The target was subunit IIA of a PTS sugar transporter from Streptococcus pneumoniae, part of a system that couples sugar uptake to phosphorylation. The site spanned helices, strands and loops, and the binder was a helical miniprotein of 73 residues.

Target sequence: MNNLSLVLMDISVQNRQEAYKELANQISLLVSEDTEKIEELLYYRERQGSIEVAKGVLLPHCEGNFQHHVLVITRLKSPIREWSKDIQCVDLIIGLAIAVSQDKSCIKTLMRRLADESFINQLKQLTKEELREIIYGNQRYS

Starting binder: NAADEAVDYLERRGAVSPSLAARTRHAAKTMPPEHIREVVRRGFREGKPAQEILQLLWINAILSPGNYRRIFQ

A model of the two together, with the target as the first chain:
Amino acid sequence: MNNLSLVLMDISVQNRQEAYKELANQISLLVSEDTEKIEELLYYRERQGSIEVAKGVLLPHCEGNFQHHVLVITRLKSPIREWSKDIQCVDLIIGLAIAVSQDKSCIKTLMRRLADESFINQLKQLTKEELREIIYGNQRYS
Amino acid sequence: NAADEAVDYLERRGAVSPSLAARTRHAAKTMPPEHIREVVRRGFREGKPAQEILQLLWINAILSPGNYRRIFQ
């Protein structure tokens, strides 16, 4: 859990380009990488297949030689209405930068939680402090 | 297709979330068939319930579409 940085944002952006630019800015600041490179990796992943993990909820992500993982949870004050041809309404963006050489157990745990729609509803509803507690957990796992 | 066959099999082997099953059929369409079969086969070999195997298949589909290598074994 100590190899995952968390950013929580409640913002307004108008379209995919603005959303990816903001997401890439946050990742690049935390992993000291070129923002345009991160943005390109995010588009590359989306071109390979769906990133929609639930209706209106996207998981844009990338991999690289980063020092740690980054999770950026972006809640949109107004939904993006035309993300792409196939995605007409987006209200939650779960951005993920995966450090390929680091332990990935927290990423596996996160993905298992995302399979549960109640967890996705919590991401939309809880305060930023509550989200930090839920994402990092309360205690060590035995 | 292999994704539909795998999800059908998991539905017959145990209780699984219908929502996750539908999401997995969609996400796993681009997975190589041999990768799909390995995730399912390994999951049962390790004694995992059908629902957990479905979750692992979904995770591999979302994070590693197409010919992408398994990240999480």

On the target, the site included a loop from G49 to A54, strand residues H61, E63 and I98, helical R45, and a largely helical stretch from I107 to I120. The binder faced it with helices 2, 4 and 5. All structures and effects on binding described here were computed, and none was measured in a laboratory. Each trial mutated the incumbent, the best design up to that point, and was judged against it.

Trial 1 combined I62L and L63A in helix 4 and was predicted to be strongly deleterious. Leucine at 62 preserved isoleucine's contacts, but alanine at 63 only grazed target H61 and M111, which L63 had rested against. Lost packing at 63 was the likelier cause, though the mutations were not separated.

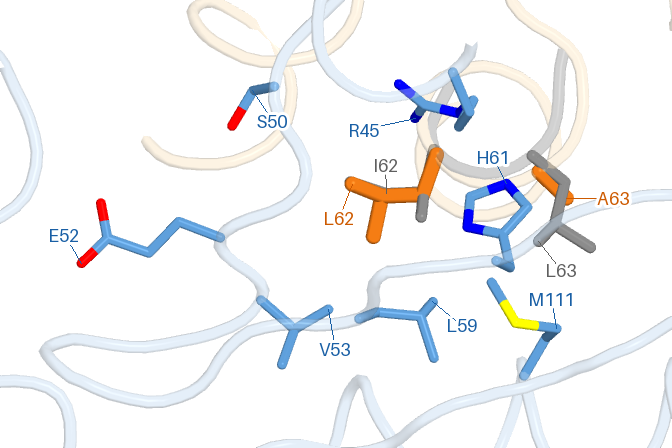
I62L and L63A near target V53, H61 and M111, with old side chains gray, new ones orange and target residues blue. Throughout, dashed lines are the polar contacts of just the one model drawn; the description keeps to bonds found in a majority of the models.

Trial 2 paired E52Q with A61V, also in helix 4, and was expected to reduce affinity. Binder E52 lost its faint contact with target R112, while position 61 stayed marginal to target R45. Removing a negative charge near arginine may have mattered, but such slight contacts explained little.

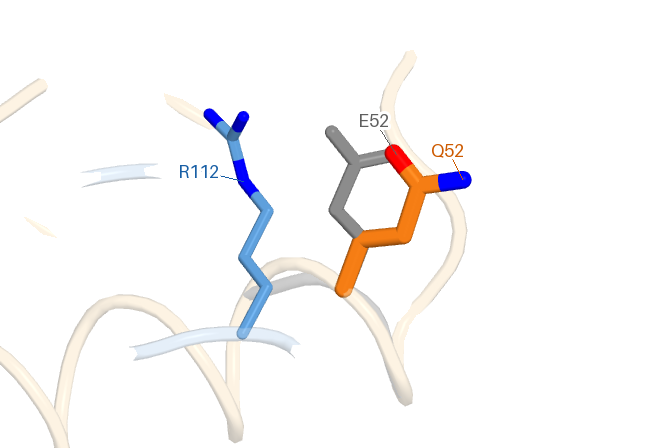
The binder's E52Q beside target R112.

In trial 3, L63Q alone was predicted to hurt badly. Glutamine gave up leucine's packing against target H61 and M111 and merely brushed R45 and H61. A polar amide seemed a poor substitute for hydrocarbon here.

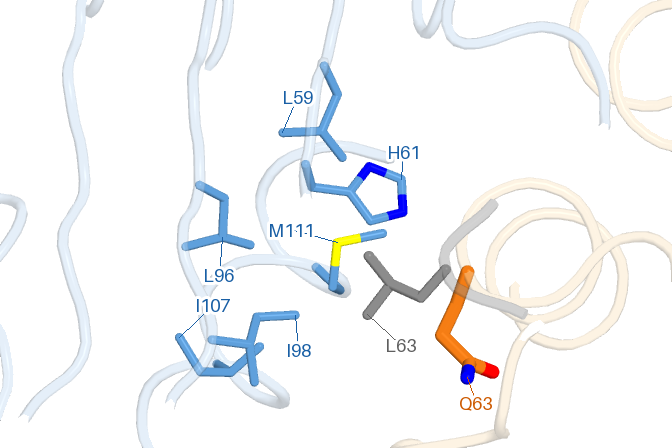
L63Q among target H61, I98, I107 and M111.

R23Q and E52R, in trial 4, were expected to reduce affinity sharply. In helix 2, R23 had hydrogen-bonded to the backbone of target V53, L114 and A115; the shorter, uncharged glutamine held no lasting contact. The new R52 met target S101, and the binder changed position. Either mutation could have contributed.

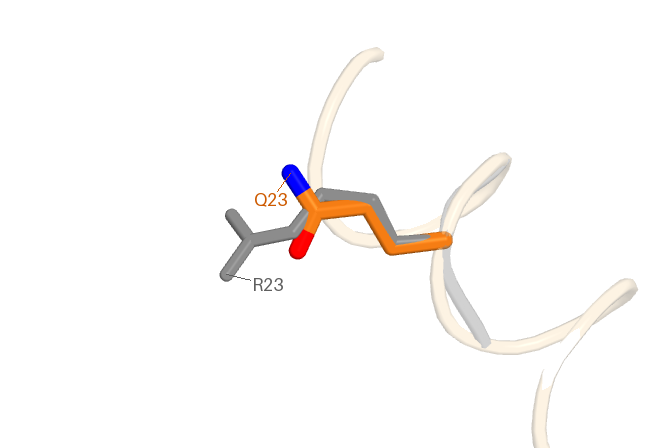
R23Q, with the old binder laid onto the new pose and no target residue close enough to draw.

Trial 5 tested I62Y, which was predicted to be neutral. Tyrosine retained isoleucine's contacts and added packing and a hydrogen bond at target E52, the latter to its backbone. Binder W58, however, lost its packing against V53, M111 and L114, so gains and losses may have cancelled.

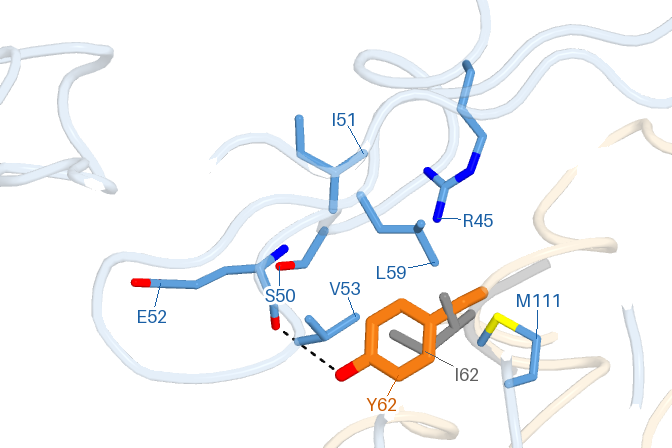
I62Y near target E52, V53 and M111.

W58F, in trial 6, was predicted to be beneficial and became the incumbent. The smaller ring in helix 4 stayed against target V53 and A115 while releasing M111 and L114. Binder H26 gained a hydrogen bond to target E52, R23 reached target A54, and I62 reached target L59. Less bulk perhaps let these neighbors settle closer.

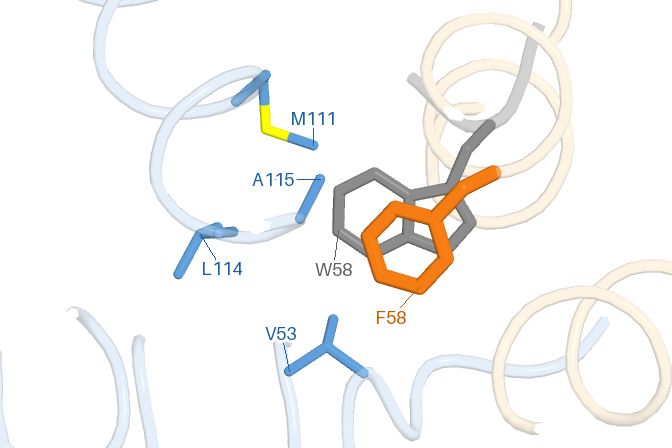
W58F beside target V53, M111, L114 and A115.

Trial 7 introduced A27F and I59R and was expected to hurt severely. Binder A27, in helix 2, had skimmed target S50, and I59, in helix 4, had lain against M111 and R112. The variant could not be placed reliably, so crowding at 27 or repulsion from R112 remained conjecture.

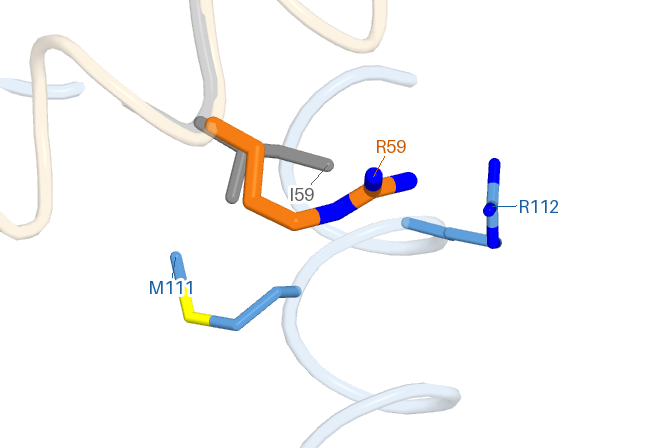
I59R near target M111 and R112, with the variant laid onto the earlier design's pose.

For trial 8, L63N with N67K, the prediction was strongly deleterious. N63 made a backbone hydrogen bond to target R45 but lacked leucine's packing. In helix 5, K67 left target E63, and binder R70 lost its salt bridge to that glutamate. A lysine near an acid thus did not guarantee an ion pair.

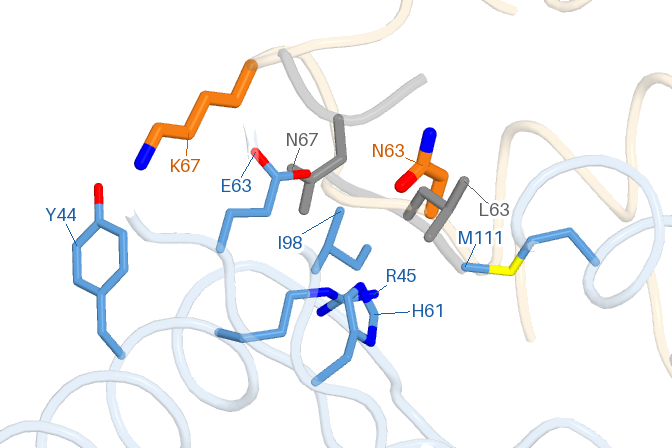
L63N and N67K near target R45, H61, E63 and M111.

Trial 9 made R23L, and affinity was expected to fall steeply. Leucine lay against target V53 and A54, but its side chain could not donate arginine's hydrogen bonds to the target backbone. The bond from binder H26 to target E52 also vanished. Nonpolar contact apparently could not replace this polar anchor.

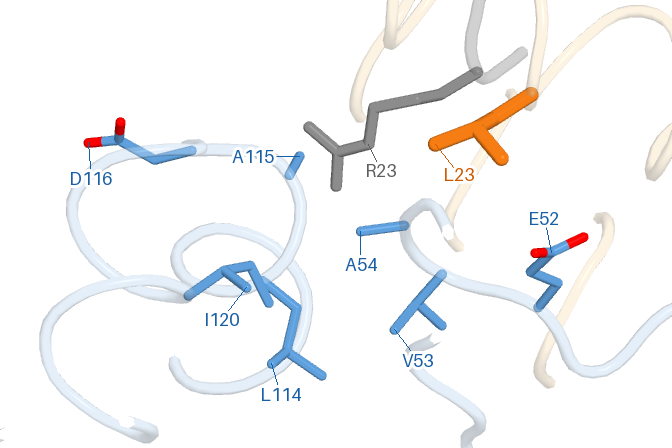
R23L among target V53, A54, L114 and A115.

F72R, in trial 10, was predicted to be deleterious. The helix 5 phenylalanine had rested on target K108, M111 and R112, whereas arginine found no stable partner. Lysine and arginine have hydrocarbon stems that can support a ring, while their charged tips probably discouraged another cation.

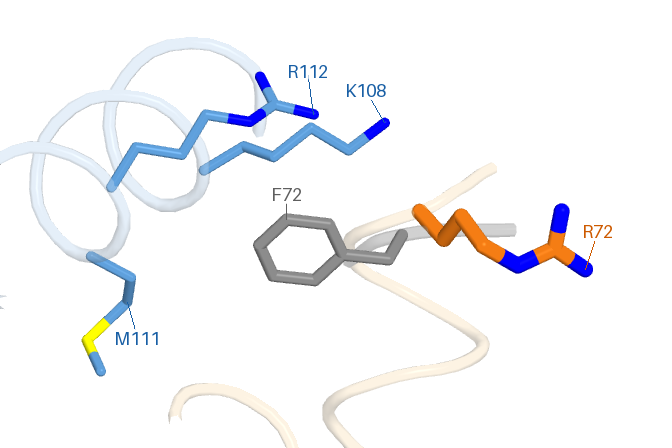
F72R beside target K108, M111 and R112.

Trial 11 added a hydroxyl through F58Y and was expected to hurt greatly. Tyrosine kept the packing against target V53 and A115 and even hydrogen-bonded to the V53 backbone. The contacts did not explain the result; the cost of stripping water from the hydroxyl was one possibility.

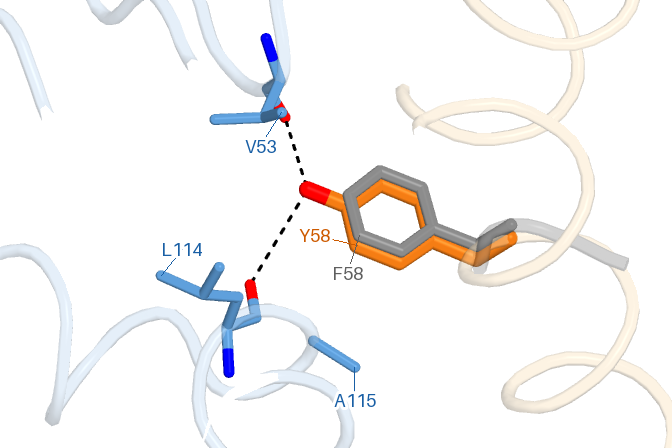
F58Y near target V53, L114 and A115.

At the same position, trial 12 made F58V, predicted to be highly deleterious. Valine touched target V53 but no longer A115. The binder moved, breaking the hydrogen bonds from its S19 to target E117 and from its R23 to the V53 backbone. The ring had probably helped hold the binder's orientation.

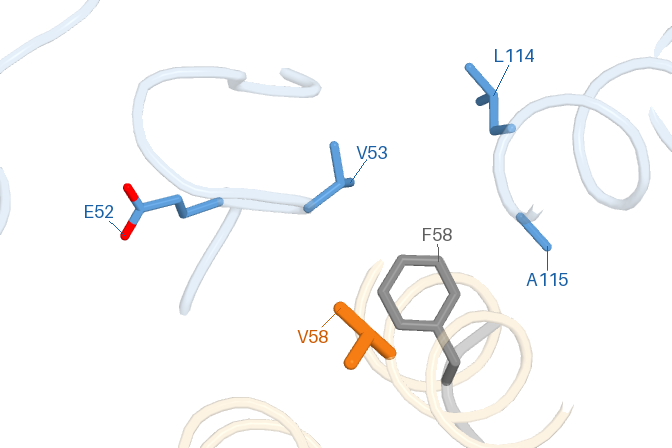
F58V near target V53, L114 and A115.

N67I, in trial 13, was expected to enhance affinity and was carried forward. Isoleucine maintained asparagine's contact with target E63 and also reached I98, while binder T30 gained a hydrogen bond to the target S50 backbone. A branched nonpolar side chain plausibly suited the hydrophobic strand residue better than an amide.

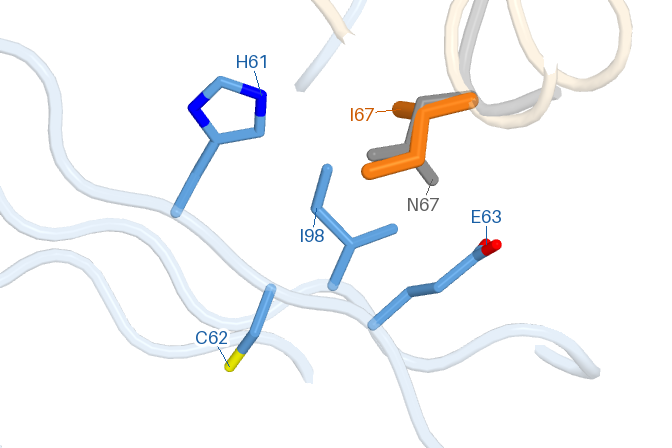
N67I beside target E63 and I98.

Trial 14 joined R23L to I71K and was predicted to reduce affinity greatly. Position 23 again lost its hydrogen bonds. In helix 5, I71 had nestled against target K104, I107 and K108, but lysine only skirted V100 and K104, and the binder was displaced. R23L had been costly alone, leaving the effect of I71K uncertain.

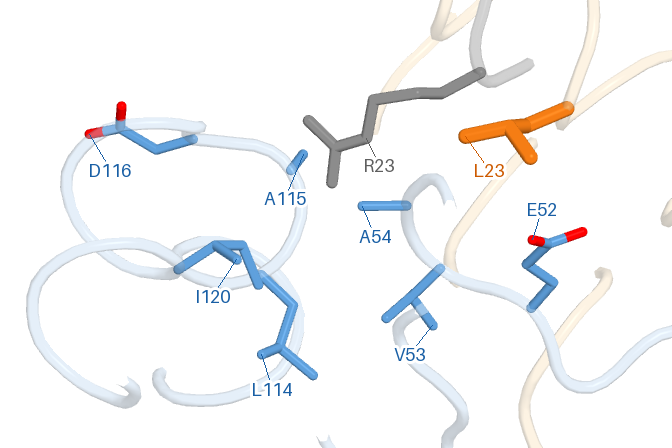
R23L near target E52, V53, A54 and A115.

In trial 15, F58V with F72I was predicted to be strongly deleterious. Valine again lost target A115, and I72 kept none of phenylalanine's hold on K108 and M111. The binder shifted, and its R23 exchanged the V53 backbone bond for a salt bridge to target E52. This resembled F58V alone, so F72I could not be judged separately.

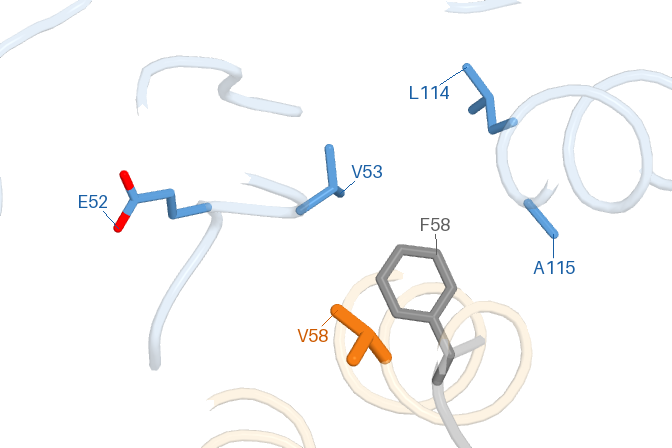
F58V beside target E52, V53 and A115.

Trial 16 combined S64G and I71T, was expected to help, and gave a new incumbent. The binder's loop residue 64 lost its backbone hydrogen bond to target H61, but the backbones of binder A61 and L63 gained bonds to target R45. T71 remained against target K104 and I107 while releasing K108, and binder I67 let go of I98. Glycine's flexibility may have eased the backbone into place, although neither mutation was tested alone.

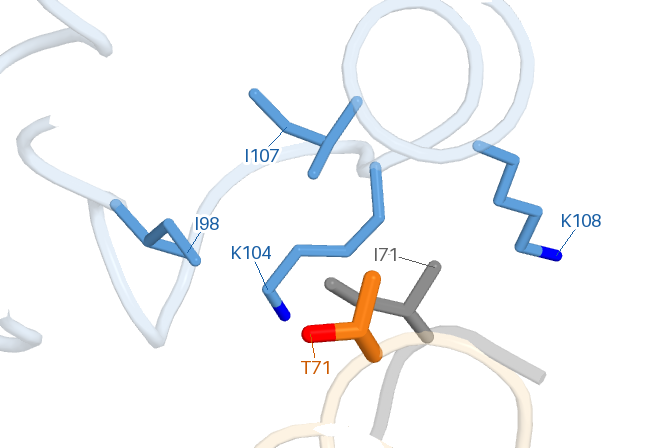
I71T near target K104, I107 and K108.

Q55W, in trial 17, was predicted to reduce affinity. The helix 4 glutamine had only brushed target A115. Tryptophan leaned on target R112, but binder I59 lost its own contact there, suggesting that the large ring displaced a useful neighbor.

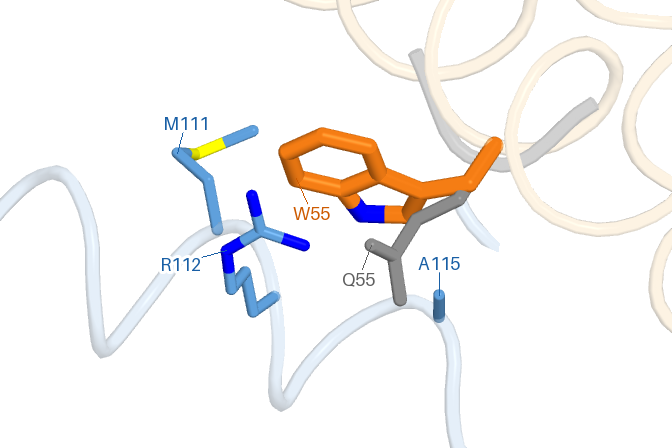
Q55W near target M111, R112 and A115.

Trial 18 paired I62Y with R70Q and was expected to hurt substantially. Tyrosine spread over target S50, I51 and E52, while binder H26 lost its hold on E52. In helix 5, Q70 lacked arginine's salt bridge to target E63. The earlier neutral prediction for I62Y pointed toward R70Q, but that test had W58 in place, so a tyrosine penalty remained possible.

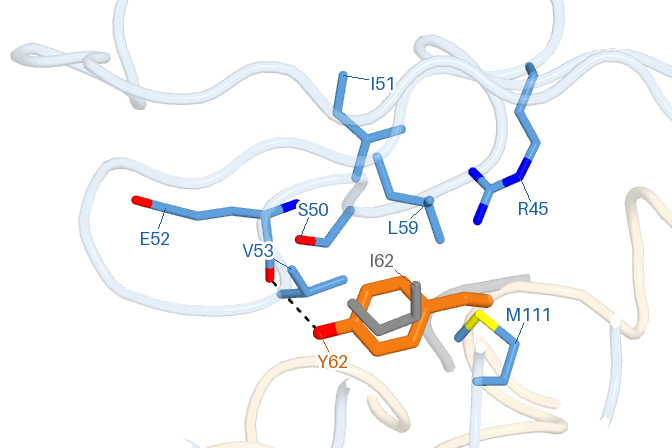
I62Y among target S50, I51, E52 and V53.

The best design carried W58F, S64G, N67I and I71T. It was predicted to bind far better than the starting design, with a confidently modelled interface.

Final binder: NAADEAVDYLERRGAVSPSLAARTRHAAKTMPPEHIREVVRRGFREGKPAQEILQLLFINAILGPGIYRRTFQ

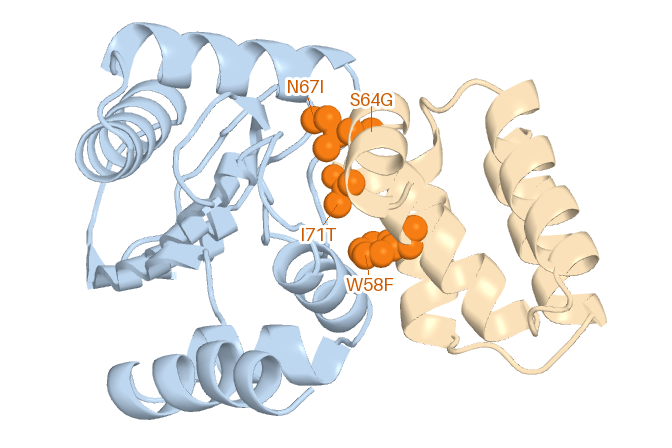
The final complex, with the target pale blue, the binder pale orange and the side chains that differ from the start as orange spheres.

The predictions favored a nonpolar center secured by well-placed polar contacts. At binder position 58, phenylalanine against target V53 and A115 outperformed tryptophan, tyrosine and valine. Binder L63 and F72 supplied hydrophobic packing around target M111, joined by I59 and I62, and isoleucine was preferred to asparagine at 67. Glycine at 64 and threonine at 71 were favored as a pair, with the backbone of binder residues 61 to 63 bonding to target R45 and H61.

Among polar positions, the predictions most clearly favored binder R23, donating hydrogen bonds to the target backbone at V53, L114 and A115. The best model also paired binder S19 with target E117, H26 with target E52, and R70 with target E63, though none of these was tested alone. The predictions argued against replacing R23, making 63 polar, putting arginine at 72 beside the target's basic residues, or crowding 55 with tryptophan. An added contact was often not enough, especially when it came at the expense of those around it.